User: The target is the osmotically-inducible protein OsmY from an unclassified Dyella, possibly just one domain of it.

Target sequence: MKPSQRGPRDEPGDPAGHAGEQGPRRAQPDDEDILHTICERLAGDADVDASEIDVSVRDGRVLLAGMVPSRQTRRDAEAIAESARGVHEVENRLKVESEDTPPF

Starting nanobody, numbered sequentially along the chain: QVQLVESGGGLVQPRGSLRLSCAASGFLFRYYRMSWYRQAPGKEREMVSTISKGGKSTNYSDSVKGRFTISRDNAKNTVYLHMNSLKPEDTAVYYCNAPNMFDPPWGQGTQVTVSS

Reply: All structures and binding effects discussed here are computed predictions, with no experimental measurements behind them.

User: What does F102P do in the nanobody's CDR3?

Reply: It is expected to reduce affinity. Phe102 lies across the target's strand residues Ser56, Val57 and Arg58, whereas the smaller proline only grazes Val57 and Arg58. The lost coverage probably accounts for the drop, and the starting design remains the incumbent.

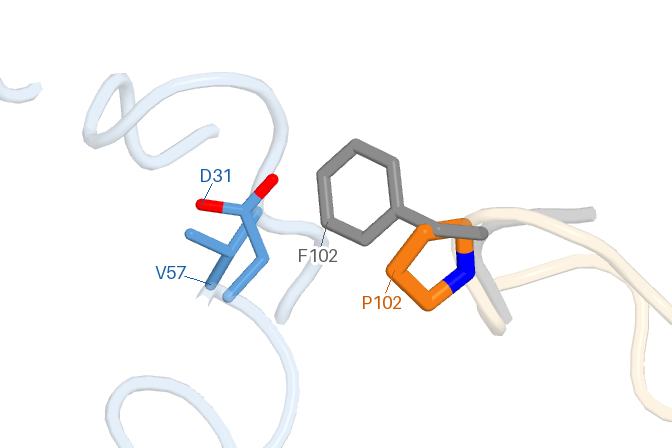
F102P near target Asp31 and Val57, with the old binder overlaid on the new pose; in close-ups the old side chain is gray, the new one orange and target residues blue. Throughout, dashed lines are the polar contacts of just the one model drawn; some don't hold up in repeat predictions, and the text doesn't count them.

User: How about K53R in CDR2?

Reply: Affinity is expected to fall. Like lysine, arginine hydrogen-bonds to the backbone of target Ala50 and Ile53 and rests against Ser51. It also reaches target Cys39, but the binder's Phe102 loses contact with target Ser56. Perhaps the bulkier group fits less comfortably, although the contacts do not settle this.

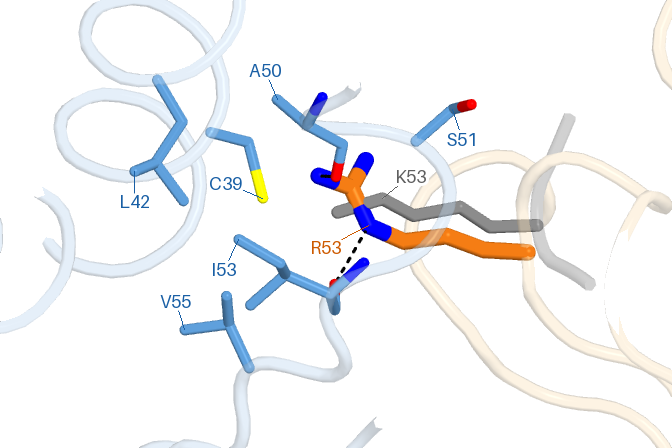
K53R with target Cys39, Ala50, Ser51 and Ile53.

User: And L28K in CDR1?

Reply: This mutation is expected to reduce affinity. Leu28 sits against Glu32 on a target helix. Lysine could in principle pair with that acid, but it leaves Glu32 and only brushes target His36. The binder's Phe102 also comes away from target Ser56 and Val57, suggesting that leucine helps seat the wider interface.

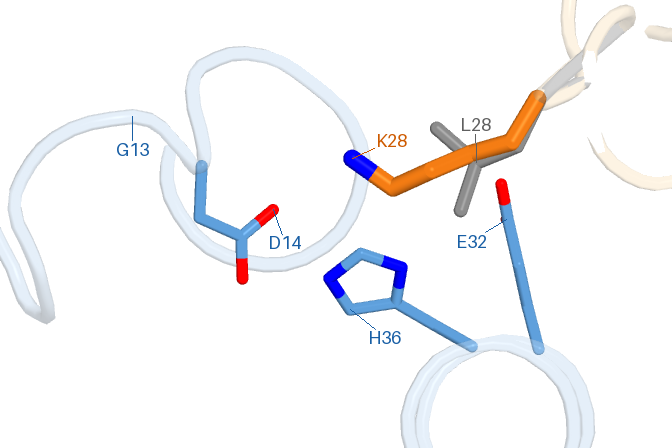
L28K near target Glu32 and His36, with the old binder overlaid on the new pose.

User: What happens with Y31R, also in CDR1?

Reply: A large reduction in affinity is expected. Tyr31 nestles against Leu35, His36 and Cys39 on the target helix and hydrogen-bonds to His36 and Glu40. With arginine, no reliable binding arrangement emerges. Despite the acids nearby, a flexible, charged chain seems a poor substitute for a ring on this partly nonpolar patch.

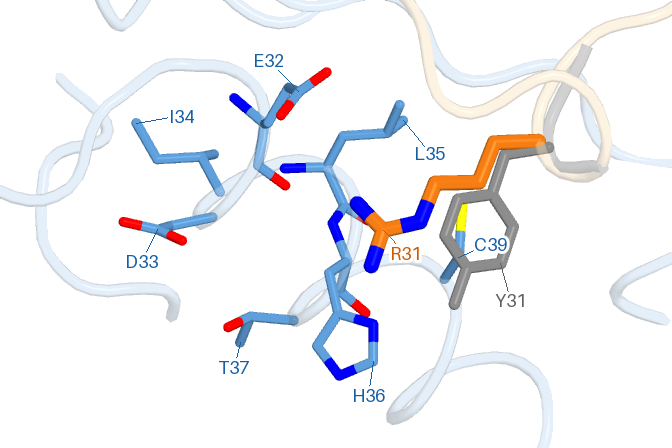
Y31R overlaid on the earlier pose, near target Leu35, His36 and Cys39.

User: What about its neighbour, with Y32I?

Reply: The variant is expected to reduce affinity. Tyr32 touches Leu35 on the target helix, while isoleucine meets Asp54 on the strand instead. The binder's Arg33 gains a backbone hydrogen bond to Asp54, and its Asn59 and Ser61 meet target Phe104, but Tyr31 loses its bond to target Glu40. The gains apparently do not make up for a looser hold on the helix.

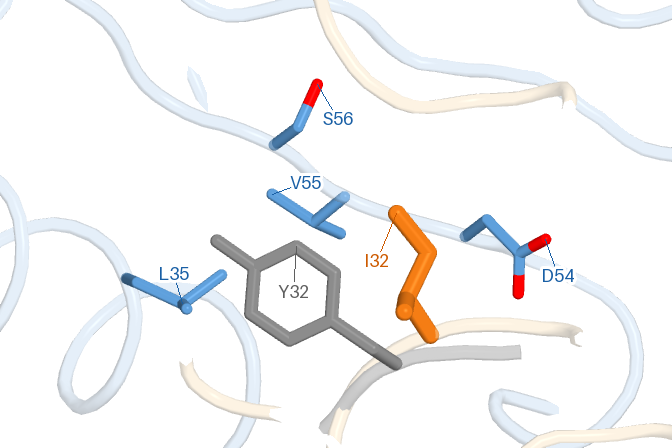
Y32I with target Leu35, Asp54, Val55 and Ser56.

User: Back in CDR2, how does K53L fare?

Reply: It is expected to lower affinity. Leucine keeps the contact with target Ser51, but its side chain cannot hydrogen-bond to the backbone of Ala50 and Ile53. The pose moves, and the binder's Asn59 meets target Phe104. Taken with the arginine variant, this suggests the site wants a donor of lysine's particular shape.

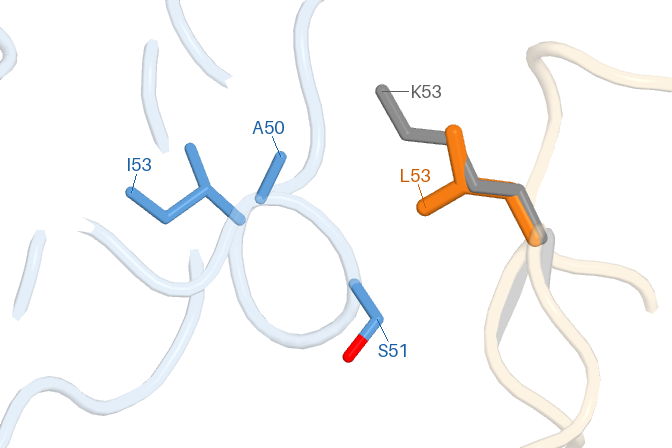
K53L with target Ala50, Ser51 and Ile53, the old binder overlaid on the new pose.

User: What does N100G do in CDR3?

Reply: It is expected to reduce affinity sharply. Asn100 makes a backbone hydrogen bond to target Ser56, and the glycine variant has no dependable pose. Glycine still has the backbone atoms for that bond, so the cause may be a loop too flexible to hold them in place.

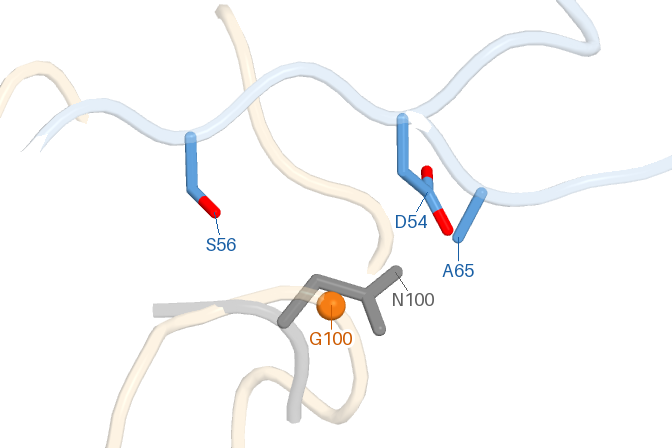
N100G with target Asp54, Ser56 and Ala65.

User: And M101L, next along the loop?

Reply: Lower affinity is expected. Neither methionine nor leucine makes lasting contact with the target, though the binder's adjacent Phe102 loses its contact with target Ser56. An indirect effect on loop shape is plausible, but the contacts explain little here.

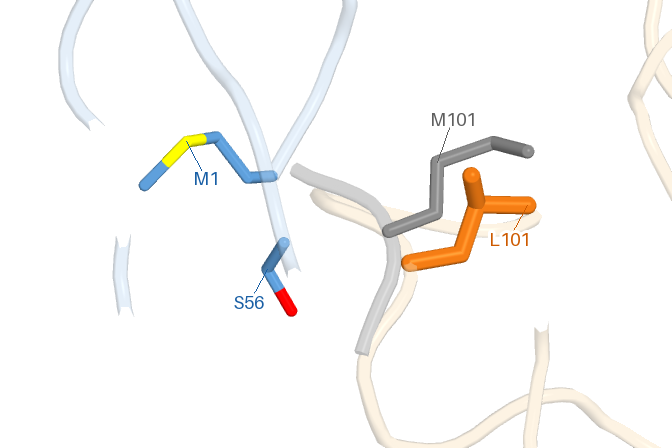
M101L with target Met1 and Ser56.

User: What is the effect of R33Y in CDR1?

Reply: The expected result is a large loss of affinity. Arg33 lies against Asp54 on the target strand and forms a salt bridge with it. Tyrosine offers bulk and a hydroxyl but no positive charge, and the variant cannot be placed on the target with confidence.

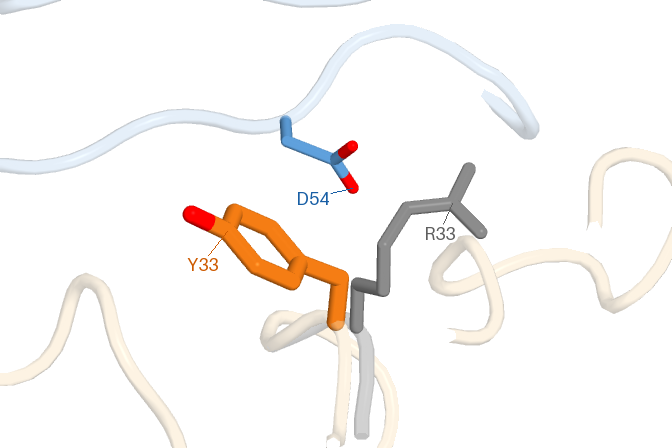
R33Y with target Asp54.

User: And R33V at the same position?

Reply: This too is expected to reduce affinity greatly, again leaving no trustworthy pose. Valine is short and nonpolar, with no way to pair with target Asp54. That both a large and a small neutral residue fare so poorly points to the salt bridge as an anchor.

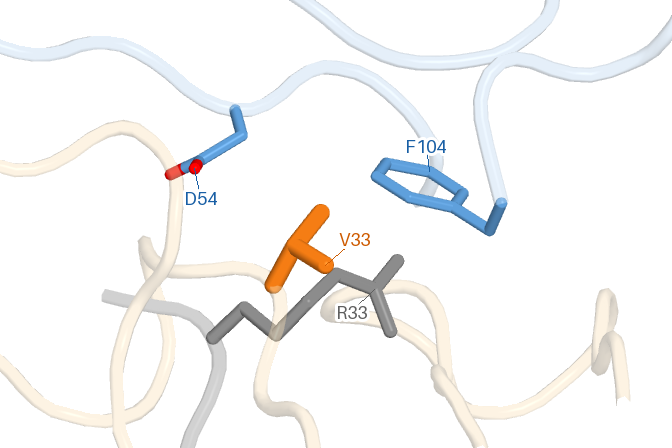
R33V with target Asp54 and Phe104.

User: How does S52G in CDR2 compare?

Reply: Affinity is expected to stay about the same. Ser52 only skims target Ser51 and Glu52, and glycine keeps a faint contact with Glu52. The salt bridge from the binder's Lys56 to target Asp49 disappears, so it may contribute little. The mutation is not carried forward.

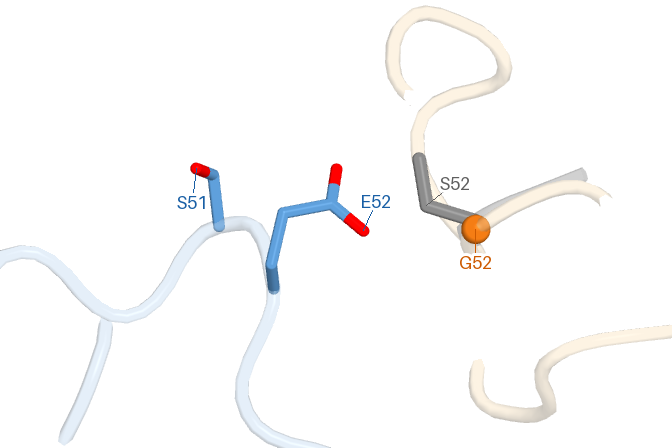
S52G with target Ser51 and Glu52.

User: Returning to CDR1, what about Y31L?

Reply: It is expected to reduce affinity. Leucine preserves the contacts with target Leu35, His36 and Cys39 but loses tyrosine's hydrogen bonds to His36 and Glu40. The drop is smaller than with arginine, which suggests that nonpolar contact does part of the job and the hydrogen bonds add to it.

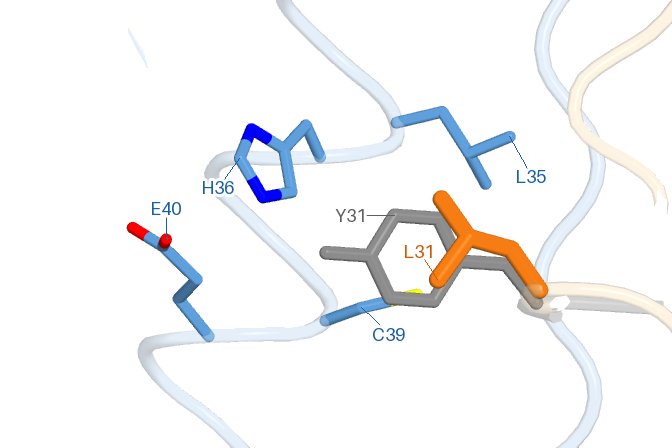
Y31L with target Leu35, His36, Cys39 and Glu40.

User: And Y31F, which removes only the hydroxyl?

Reply: Here, too, affinity is expected to decline. The ring touches target His36, Cys39 and Glu40 but loses Leu35 and the hydrogen bonds. The pose changes, separating the binder's Lys56 from target Asp49 and its Phe102 from target Ser56 and Val57. The hydroxyl therefore appears to help position the whole nanobody.

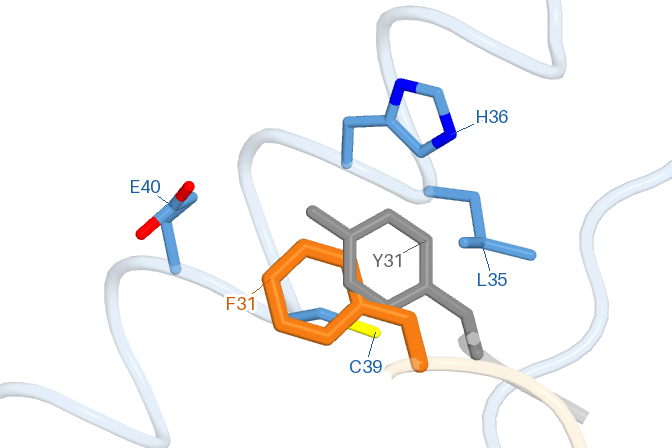
Y31F with target Leu35, His36, Cys39 and Glu40.

User: What does N100Y do in CDR3?

Reply: It is expected to enhance affinity. Tyrosine keeps the backbone hydrogen bond to target Ser56 and spreads its ring over Asp54, Ser56, Leu63 and Ala65 on the target strands. The binder's Phe102 gives up target Ser56 and Val57, but covering this partly hydrophobic surface seems to outweigh that. The variant becomes the incumbent.

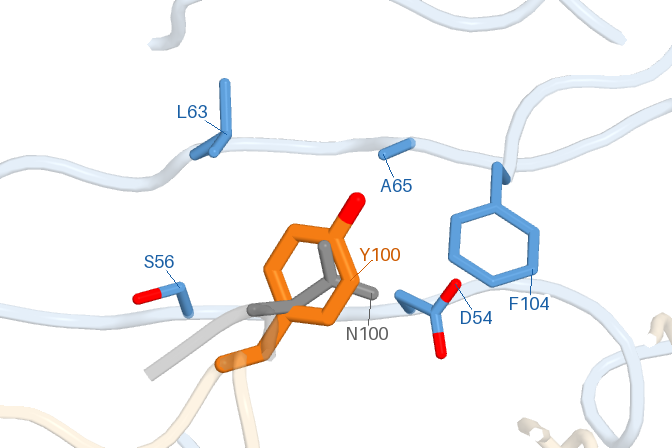
N100Y with target Asp54, Ser56, Leu63 and Ala65.

User: What happens if F102P is made on this incumbent?

Reply: Now it is expected to enhance affinity, making N100Y/F102P the incumbent. With Tyr100 present, Phe102 touches only target Arg58, and proline keeps that contact, although a hydrogen bond from the binder's Ser57 to target Glu52 is lost. Unlike in the starting design, the phenyl ring has little coverage to surrender, and proline may stiffen the loop in a useful shape. The contacts alone do not explain the gain.

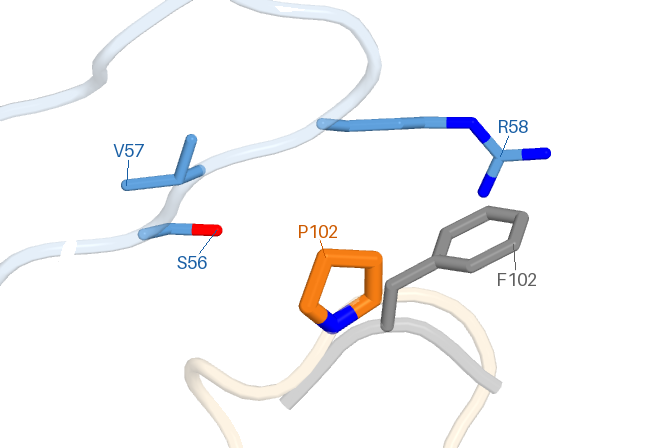
F102P with target Ser56, Val57 and Arg58.

User: How does Y100W do from there?

Reply: Relative to the incumbent, it is expected to reduce affinity. Tryptophan retains the backbone hydrogen bond to target Ser56 and the contacts with Asp54, Leu63 and Ala65, but no longer lies snugly against Ser56. The larger ring system probably matches this surface less well, so Tyr100 stays.

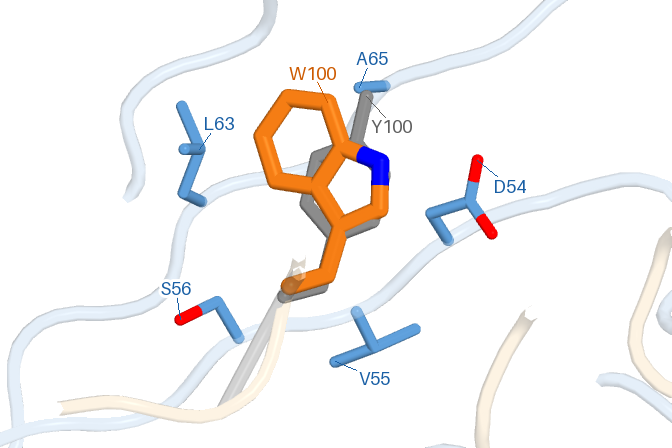
Y100W with target Asp54, Ser56, Leu63 and Ala65.

User: What about S57N in CDR2?

Reply: Essentially no change in affinity is expected. The binder's Ser57 hardly reaches target Glu52, while asparagine rests against it and forms a hydrogen bond. Such a bond may merely replace one with water, which would explain the lack of benefit. The incumbent stands.

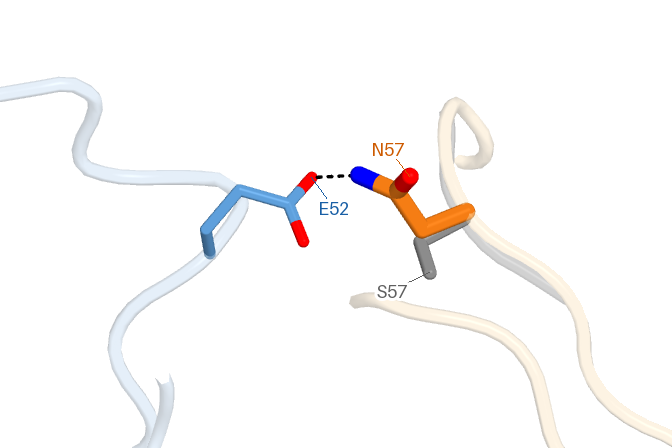
S57N with target Glu52.

User: And G54L in the same loop?

Reply: It is expected to leave affinity about where it is. Leucine turns glycine's glancing contact with target Ser51 into a firmer one, while the binder's Lys56 loses its salt bridge to target Asp49. The effects may cancel, or both may be minor. This mutation is not kept.

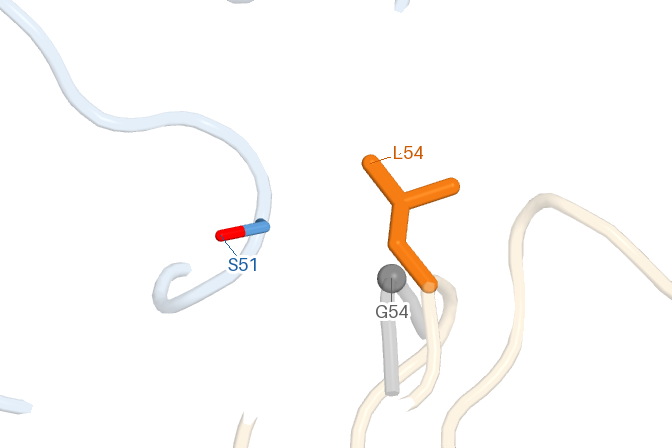
G54L with target Ser51.

User: Which design is best overall?

Reply: The N100Y/F102P variant, which is expected to enhance affinity greatly over the starting nanobody and has a confidently predicted interface.

Its sequence is: QVQLVESGGGLVQPRGSLRLSCAASGFLFRYYRMSWYRQAPGKEREMVSTISKGGKSTNYSDSVKGRFTISRDNAKNTVYLHMNSLKPEDTAVYYCNAPYMPDPPWGQGTQVTVSS

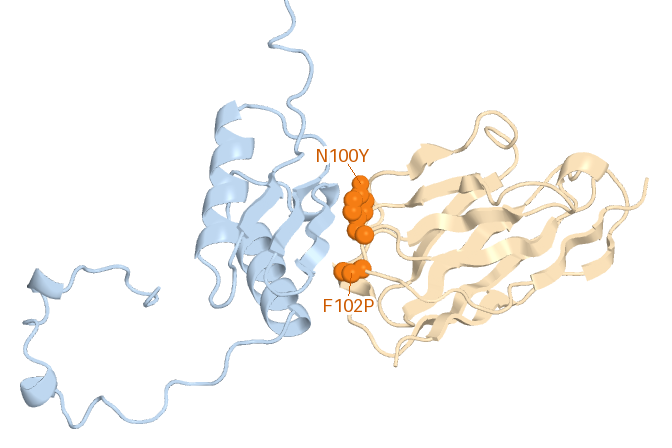
The whole final complex, with the target pale blue, the binder pale orange and the side chains changed by N100Y/F102P as orange spheres.

User: So what does this target want from a binder?

Reply: The predictions favor a binder that holds both the target's helix and its neighbouring strands. On the helix, they favor Tyr31, with its ring against target Leu35, His36 and Cys39 and its hydroxyl bonding to His36 and Glu40. The binder's Leu28 and Tyr32 support it by contacting target Glu32 and Leu35. Nearby, Lys53 is preferred for bonding to the backbone of target Ala50 and Ile53.

On the strands, they favor Arg33 paired with target Asp54, and Tyr100 covering target Leu63 and Ala65 while its backbone bonds to Ser56. Proline at binder position 102 is favored once Tyr100 is present. It rests against target Arg58, which also forms a salt bridge with the binder's Asp103.

Above all, the predictions argue against neutral replacements for Arg33, arginine at binder position 31 and glycine at 100. Dropping Tyr31's hydroxyl, enlarging Tyr100 to tryptophan and replacing Met101 with leucine are also disfavored. Binder positions 52, 54 and 57 tolerate the mutations tried, but extra contacts around target Ser51 and Glu52 bring no clear predicted gain.